# Designing a minibinder against epoxyqueuosine reductase QueH

Let's begin with a tyrosine. It sits near the start of a helix in our target, the bacterial epoxyqueuosine reductase QueH, and side chains from two helices of our 64-residue minibinder gather around its ring.

Here is the target: MKINYDLKMEEILKEVTQSEKKKRLLIHSCCGPCSSSVLEYLKDYFKIDIYYYNPNITFDYEYYARKQEQKDMLKKLNYDMNVIEGIYNPKEDFFEKIKGLENEKEGGKRCYSCYDIRIRETAKKAKEEGYDFFSTVLSISPMKNVNYINEIGEKYSKEYDIPFLFADFKKKNRYLRSVQISKELNMYRQEYCGCVFSKVEKEQRDREKAEKEKQEGKIKND

And here is the starting binder: MSQPRVLEILFNQLAEKVGDKDRAYKLLRPHYRAYYKAPAEGKEEEAYRAYQAVVRRHRELMAQ

Computed backbone of the complex, before any changes:
Amino acid sequence: MKINYDLKMEEILKEVTQSEKKKRLLIHSCCGPCSSSVLEYLKDYFKIDIYYYNPNITFDYEYYARKQEQKDMLKKLNYDMNVIEGIYNPKEDFFEKIKGLENEKEGGKRCYSCYDIRIRETAKKAKEEGYDFFSTVLSISPMKNVNYINEIGEKYSKEYDIPFLFADFKKKNRYLRSVQISKELNMYRQEYCGCVFSKVEKEQRDREKAEKEKQEGKIKND
Amino acid sequence: MSQPRVLEILFNQLAEKVGDKDRAYKLLRPHYRAYYKAPAEGKEEEAYRAYQAVVRRHRELMAQ
Repeated sequence: MKINYDLKMEEILKEVTQSEKKKRLLIHSCCGPCSSSVLEYLKDYFKIDIYYYNPNITFDYEYYARKQEQKDMLKKLNYDMNVIEGIYNPKEDFFEKIKGLENEKEGGKRCYSCYDIRIRETAKKAKEEGYDFFSTVLSISPMKNVNYINEIGEKYSKEYDIPFLFADFKKKNRYLRSVQISKELNMYRQEYCGCVFSKVEKEQRDREKAEKEKQEGKIKND
Repeated sequence: MSQPRVLEILFNQLAEKVGDKDRAYKLLRPHYRAYYKAPAEGKEEEAYRAYQAVVRRHRELMAQ
């Protein structure tokens, strides 16, 4: 049975608009560009703060680059939202958690564990700080499993006793809109999820594409 | 050693010197941004020059 998470989100949004005061949402984000269209949509419904908790971004320079792009996007769009940074500890919060899953395909068990820790910490932070809802922008990515993300959100909603905003941000061309916003703002867009394993897989795909194009006569070298 | 690992080492060395990873990133940011953007636009030679620029700028900052 397939659950329509975009419809579940819309049902929640209808209830939220019945409130005289905007509900507070803590939303996990991995990058400014991907979050741009999600925030554009949700800002009319919530008072939003961003939770930047990404132990999976295994190179420090990339972690700080993506954090800065998130902040720059909010400033350029004049959005009144805070970026709350979680603890950055790839060793304990990513590598130890995915131990034994190094050779899993992207989008599989390793990525499930990675979604799990990020969504869990968002739920925990949202409860501790008195937010009304928590969520994540992760479902906007074509590469990410929307069912995993929402199942994890529901699990931690029950565990921490705080509502999760279900979502399927791929719907309604939101990914395309995020690309448009990135071009308008001249933002850096990442080409891999953020972990060393996804980077290696991206590099392998690029090498295979280049070799195939050489065999098809598009690039002649010799 | 791969470019990402070199860039990681250089970043952390500067961060230790300046005591702030956000500031270390901002000091190197134009070259890091060029390094990230050029491959997405198919400009591999520009990406390599940007990598070299990070290395040179890091050397300058460490000498201060």

That tyrosine is Tyr61. Nearby, the target offers more rings, Phe59, Tyr64 and Tyr188, and the acids Asp60, Glu69 and Asp72. Target residues we discuss are numbered 58 and up, binder residues 40 and below. Each trial alters the best design so far, which we call the parent. Every structure and binding effect here is computed, not measured.

## 1. L7I

In the binder's first helix, Leu7 rests against the target's Tyr61, and we swap it for its isomer. Binding under L7I is predicted to be impaired. Isoleucine still reaches the ring, so the contacts don't explain the loss, though its branching near the backbone may suit a helix less well. We keep leucine.

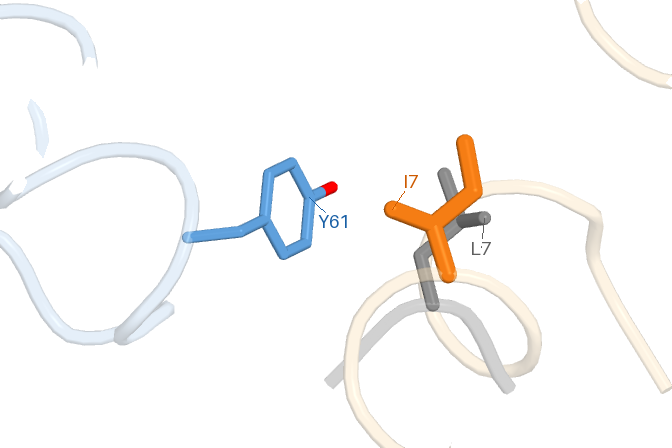
L7I beside Tyr61, with the old side chain gray, the new one orange and the target's residues blue. Here and below, any dashes link polar atoms that lie close in one sampled model; the text follows the consensus of the predictions, so the two can differ.

## 2. N12S and Y36W

The binder's Asn12 only grazes Asp60. Its Tyr36, in the second helix, lies against Tyr61, Glu62, Ala65 and Tyr188, and hydrogen-bonds to Glu62. Together, N12S and Y36W leave the modelled hold far looser than the parent's.

Serine finds no steady partner, tryptophan loses Glu62, and the binder's Arg29 slips off Gln68. Perhaps the double ring is too bulky here, but we can't separate the two changes.

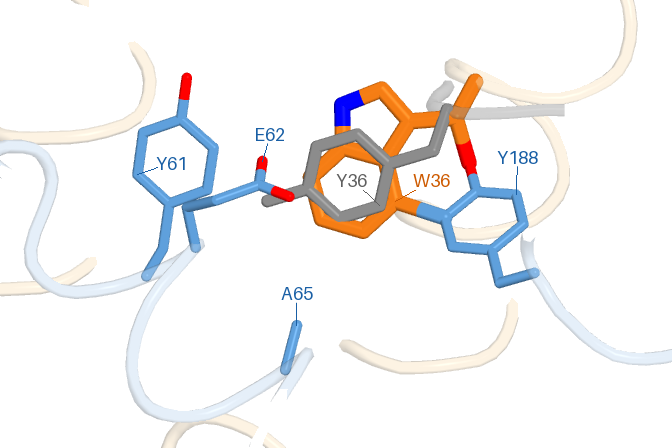
Y36W among the target's Tyr61, Glu62, Ala65 and Tyr188.

## 3. E8V and K21L

The binder's Glu8 lies along Phe59, Asp60 and Tyr61, hydrogen-bonding to the backbone of the latter two. Lys21, in the second helix, forms a salt bridge with Asp60 and touches Tyr64. In the calculation, E8V with K21L appears to compromise binding severely. No reliable bound arrangement emerges, so we have no new contacts to read. Plausibly, the trouble is that neither hydrocarbon side chain can supply those polar links.

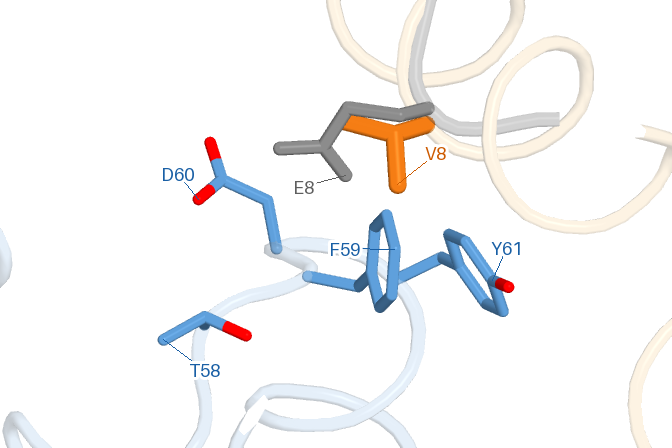
E8V, laid onto the parent's pose, near the target's Thr58, Phe59, Asp60 and Tyr61.

## 4. R29H

From the binder's second helix, Arg29 leans on Gln68 and forms salt bridges with Glu69 and Asp72. For R29H, we'd expect binding to be far weaker than the parent's. Histidine merely brushes Asp72, and the binder loses contacts as distant as Phe59 and Glu191. Shorter and mostly uncharged, histidine probably cannot span the two acids.

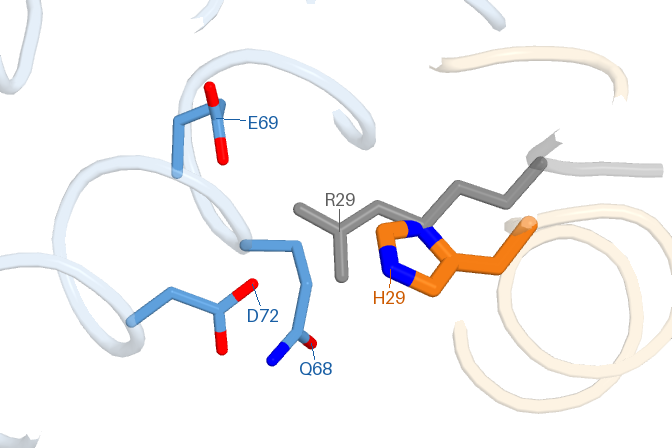
R29H facing the target's Gln68, Glu69 and Asp72.

## 5. Y36L

Now back to the binder's Tyr36, with its broad packing and its hydrogen bond to Glu62. Computed against the parent, Y36L comes out positive for binding, and we carry it forward.

Leucine keeps Tyr61 and Tyr188 while giving up Glu62 and Ala65. How can touching less help? One possibility is that the hydrogen bond never repays the cost of stripping water from a hydroxyl and an acid.

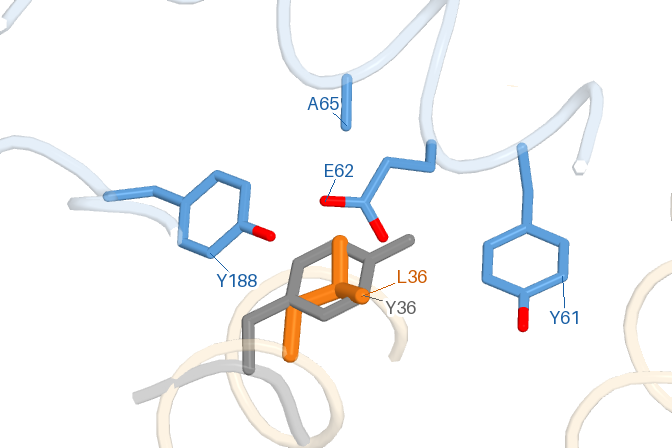
Y36L with the target's Tyr61, Glu62, Ala65 and Tyr188.

## 6. D22E and R29K

The binder's Asp22 touches Tyr64 and pairs with Lys67, close to the like-charged Glu85, while Arg29 bridges Glu69 and Asp72. Both changes conserve charge. Under D22E and R29K, predicted binding is badly impaired, and the binder cannot be placed with confidence. Reach and shape seem to matter beyond charge, though either change could be responsible.

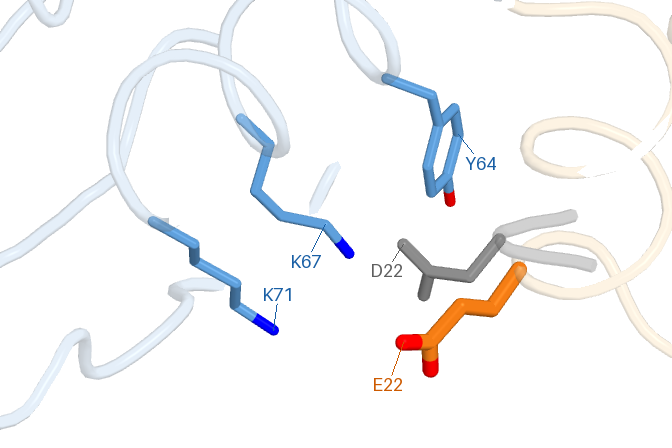
D22E, laid onto the parent's pose, near the target's Tyr64, Lys67 and Lys71.

## 7. Y32L

Tyr32, in the binder's second helix, sits against the target's Tyr61. Y32L leaves the predicted hold far tighter, and this variant becomes the parent. Leucine meets the same ring, and Arg29 comes away from Gln68, which hardly explains so large a gain. A compact aliphatic side chain may simply nest better there.

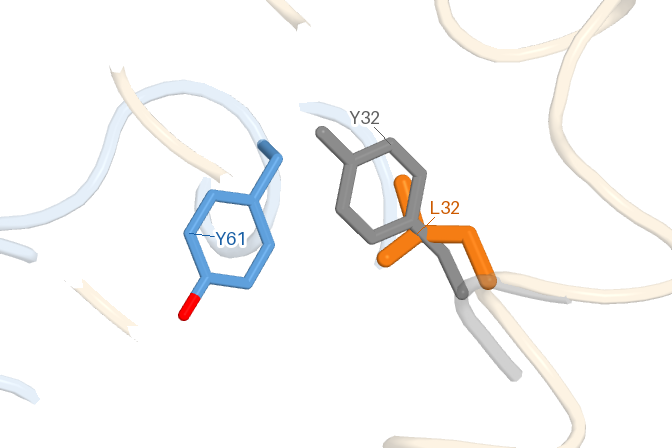
Y32L beside the target's Tyr61.

## 8. R5E and P39K

Out at the rim, the binder's Arg5 skims Phe59 and its Pro39 skims Glu191. In the model, R5E with P39K appears to boost binding, so we keep both.

Glu5 still hardly reaches Phe59, and Lys39 has no lasting partner. Elsewhere, the binder's Arg33 settles against Glu69 and Tyr188, while Lys37 loses its hydrogen bond to Asn186. Removing proline may steady the second helix, but neither change is tested alone.

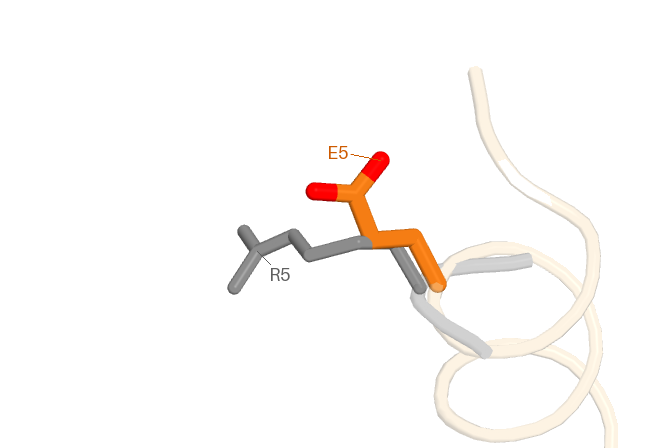
R5E, with no target residue close enough to draw.

## 9. L32I and L36F

In this parent, the binder's Leu32 contacts Tyr61, and Leu36 now rests only on Tyr188. For L32I with L36F, we'd expect binding on par with the parent's. Isoleucine keeps Tyr61, phenylalanine adds Tyr61, Glu62 and Ala65, and the binder's Ala40 reaches Tyr188. The extra packing may be worth little, or the changes may cancel. Both leucines stay.

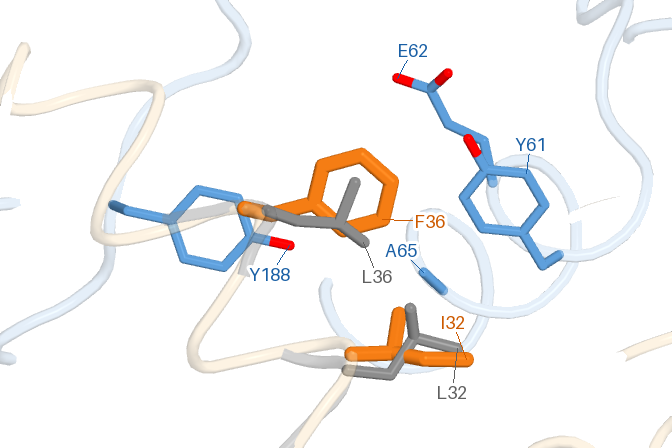
L36F and L32I with the target's Tyr61, Glu62, Ala65 and Tyr188.

## 10. L36P

Next, the binder's Leu36, on Tyr188, becomes proline. Against the parent, the computed outcome is negative for binding. Proline still touches Tyr188, and Glu8 regains a hydrogen bond to Tyr61's backbone. However, Asn12 loses the hydrogen bond it makes to Asp60 in this parent, and Arg33 no longer nestles against Glu69. Proline, lacking an amide hydrogen, likely distorts the helix.

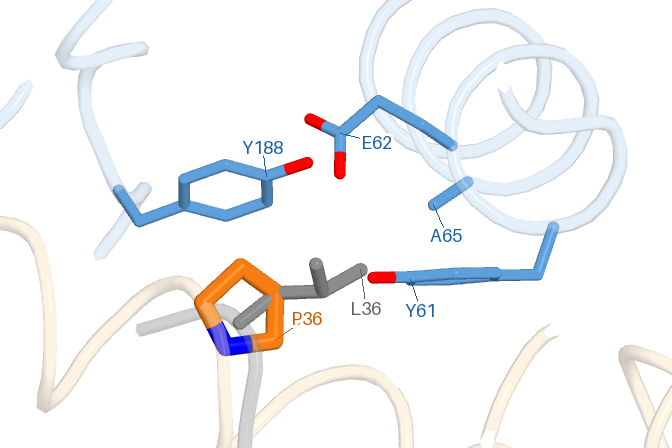
L36P near the target's Tyr61, Glu62, Ala65 and Tyr188.

## 11. K37R

One step along the binder, Lys37 also lies on Tyr188. Under K37R, modelled binding is preserved. Arginine keeps that contact and hydrogen-bonds to Asn186, both side chain and backbone. These bonds may only replace ones made with water. Lysine stays.

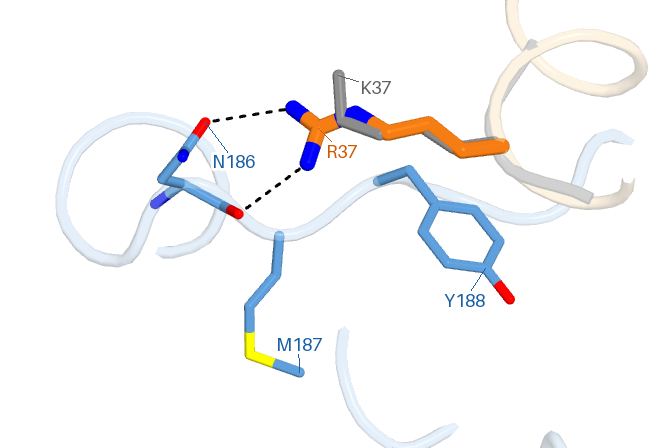
K37R by the target's Asn186, Met187 and Tyr188.

## 12. D22Y

Recall that the binder's Asp22 touches Tyr64 and forms a salt bridge with Lys67. D22Y leaves the expected hold looser than the parent's. Tyrosine spreads across Tyr64, Lys67 and Gln68 and hydrogen-bonds to Gln68, but this apparently doesn't make up for the lost charge pair.

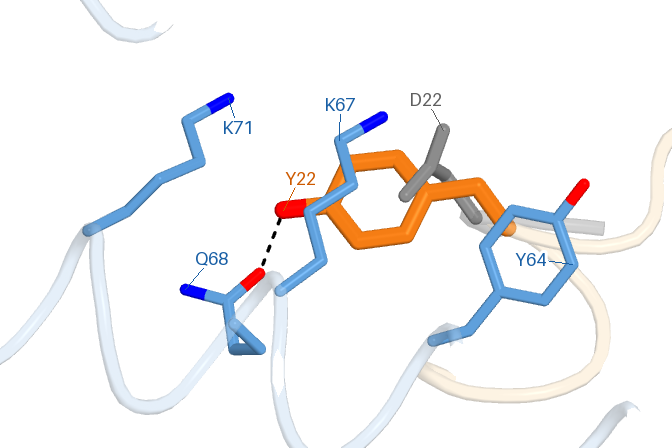
D22Y with the target's Tyr64, Lys67, Gln68 and Lys71.

## 13. F11W and R33S

Phe11, in the binder's first helix, covers Asp60, Tyr61 and Tyr64. Arg33, in the second, pairs with Glu69, touches Tyr188 and hydrogen-bonds to Asn186's backbone. By prediction, F11W with R33S appears to compromise binding.

Tryptophan keeps the same neighbours, but serine holds nothing steadily. The binder's Asn12 and Lys21 also lose their links to Asp60, and Arg29 its bridge to Glu69. We might suspect the missing arginine, though the larger ring could also shift the binder.

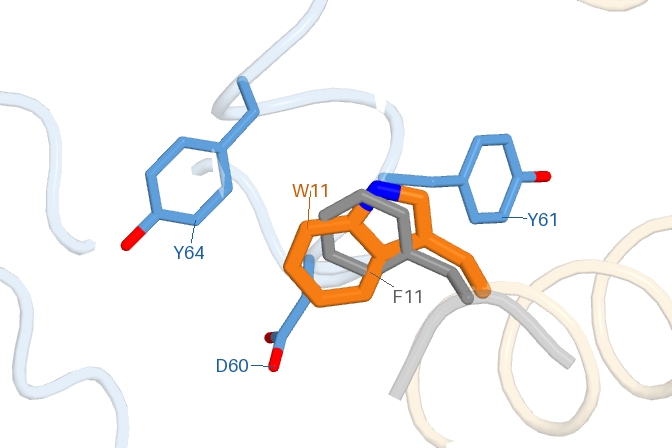
F11W over the target's Asp60, Tyr61 and Tyr64.

## 14. P4M and K26Q

Pro4, early in the binder's first helix, contacts Phe59 and Lys199, while Lys26, in the second, scarcely reaches Gln68. For P4M with K26Q, we'd expect binding much like the parent's. Methionine keeps proline's partners, and glutamine hydrogen-bonds to Gln68. Both positions may be tolerant, unless the effects offset each other. Neither change is kept.

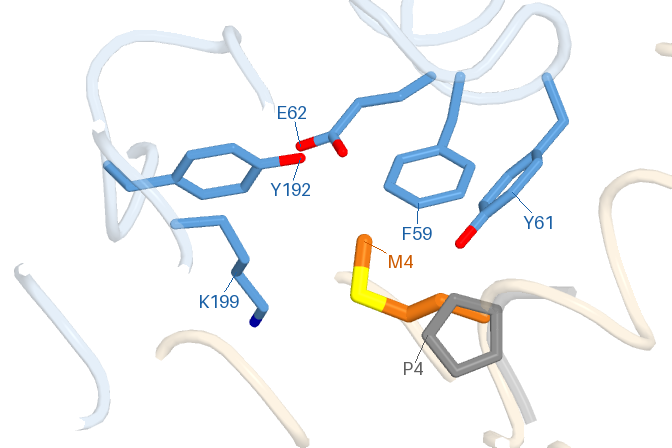
P4M near the target's Phe59, Tyr61, Glu62, Tyr192 and Lys199.

## 15. E8K and K21A

The binder's Glu8 hydrogen-bonds to Asp60's backbone despite their like charges, and Lys21 supplies the salt bridge to that acid. Computed against the parent, E8K with K21A is flat for binding, so the parent stands.

Lys8 now pairs with Asp60 while lying on Phe59 and Tyr61. Ala21 retains Tyr64, and Leu36 picks up Glu62. The salt bridge has moved between helices, which may be why this pair is tolerated where E8V with K21L is not.

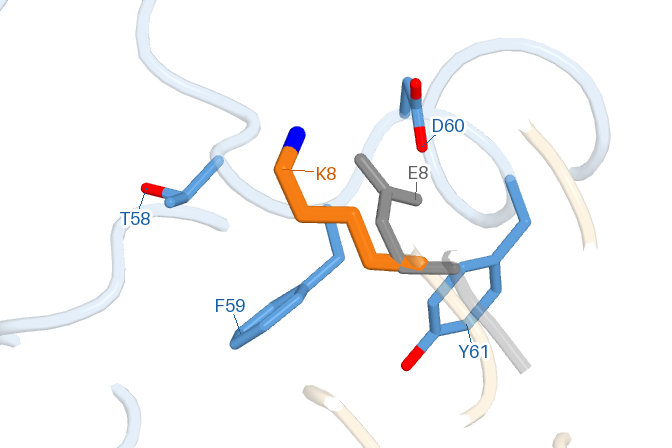
E8K alongside the target's Thr58, Phe59, Asp60 and Tyr61.

## What QueH asks of a binder

The best of the series is the trial 8 variant, carrying R5E, Y32L, Y36L and P39K. It has a confidently modelled interface and is predicted to bind far better than the start.

Here is its sequence: MSQPEVLEILFNQLAEKVGDKDRAYKLLRPHLRAYLKAKAEGKEEEAYRAYQAVVRRHRELMAQ

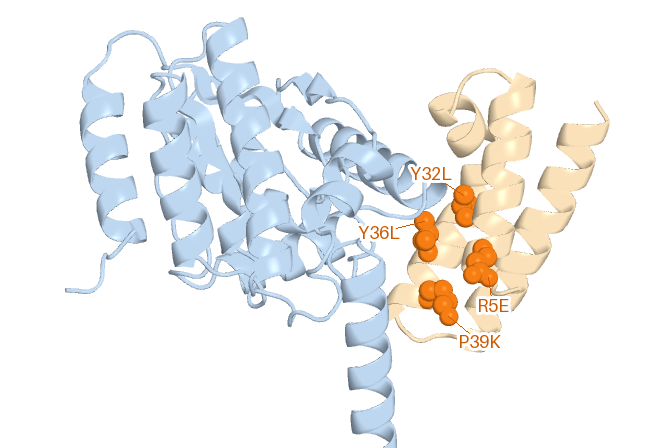
The whole final complex, target pale blue and binder pale orange, with side chains that differ from the start as orange spheres.

So what do the predictions favor? They favor surrounding the target's Tyr61 with the binder's hydrophobic Leu7, Phe11 and Leu32, with Leu36 on Tyr188. Leucine outranks tyrosine at both 32 and 36, especially 32.

They also favor well-placed charges: the binder's Arg29 across Glu69 and Asp72, Asp22 against Lys67, and, judging from paired changes, Arg33 on Glu69 and a lysine at 21 or 8 for Asp60.

They disfavor isoleucine at 7, proline and perhaps tryptophan at 36, and giving up those salt bridges, even in exchange for broader packing.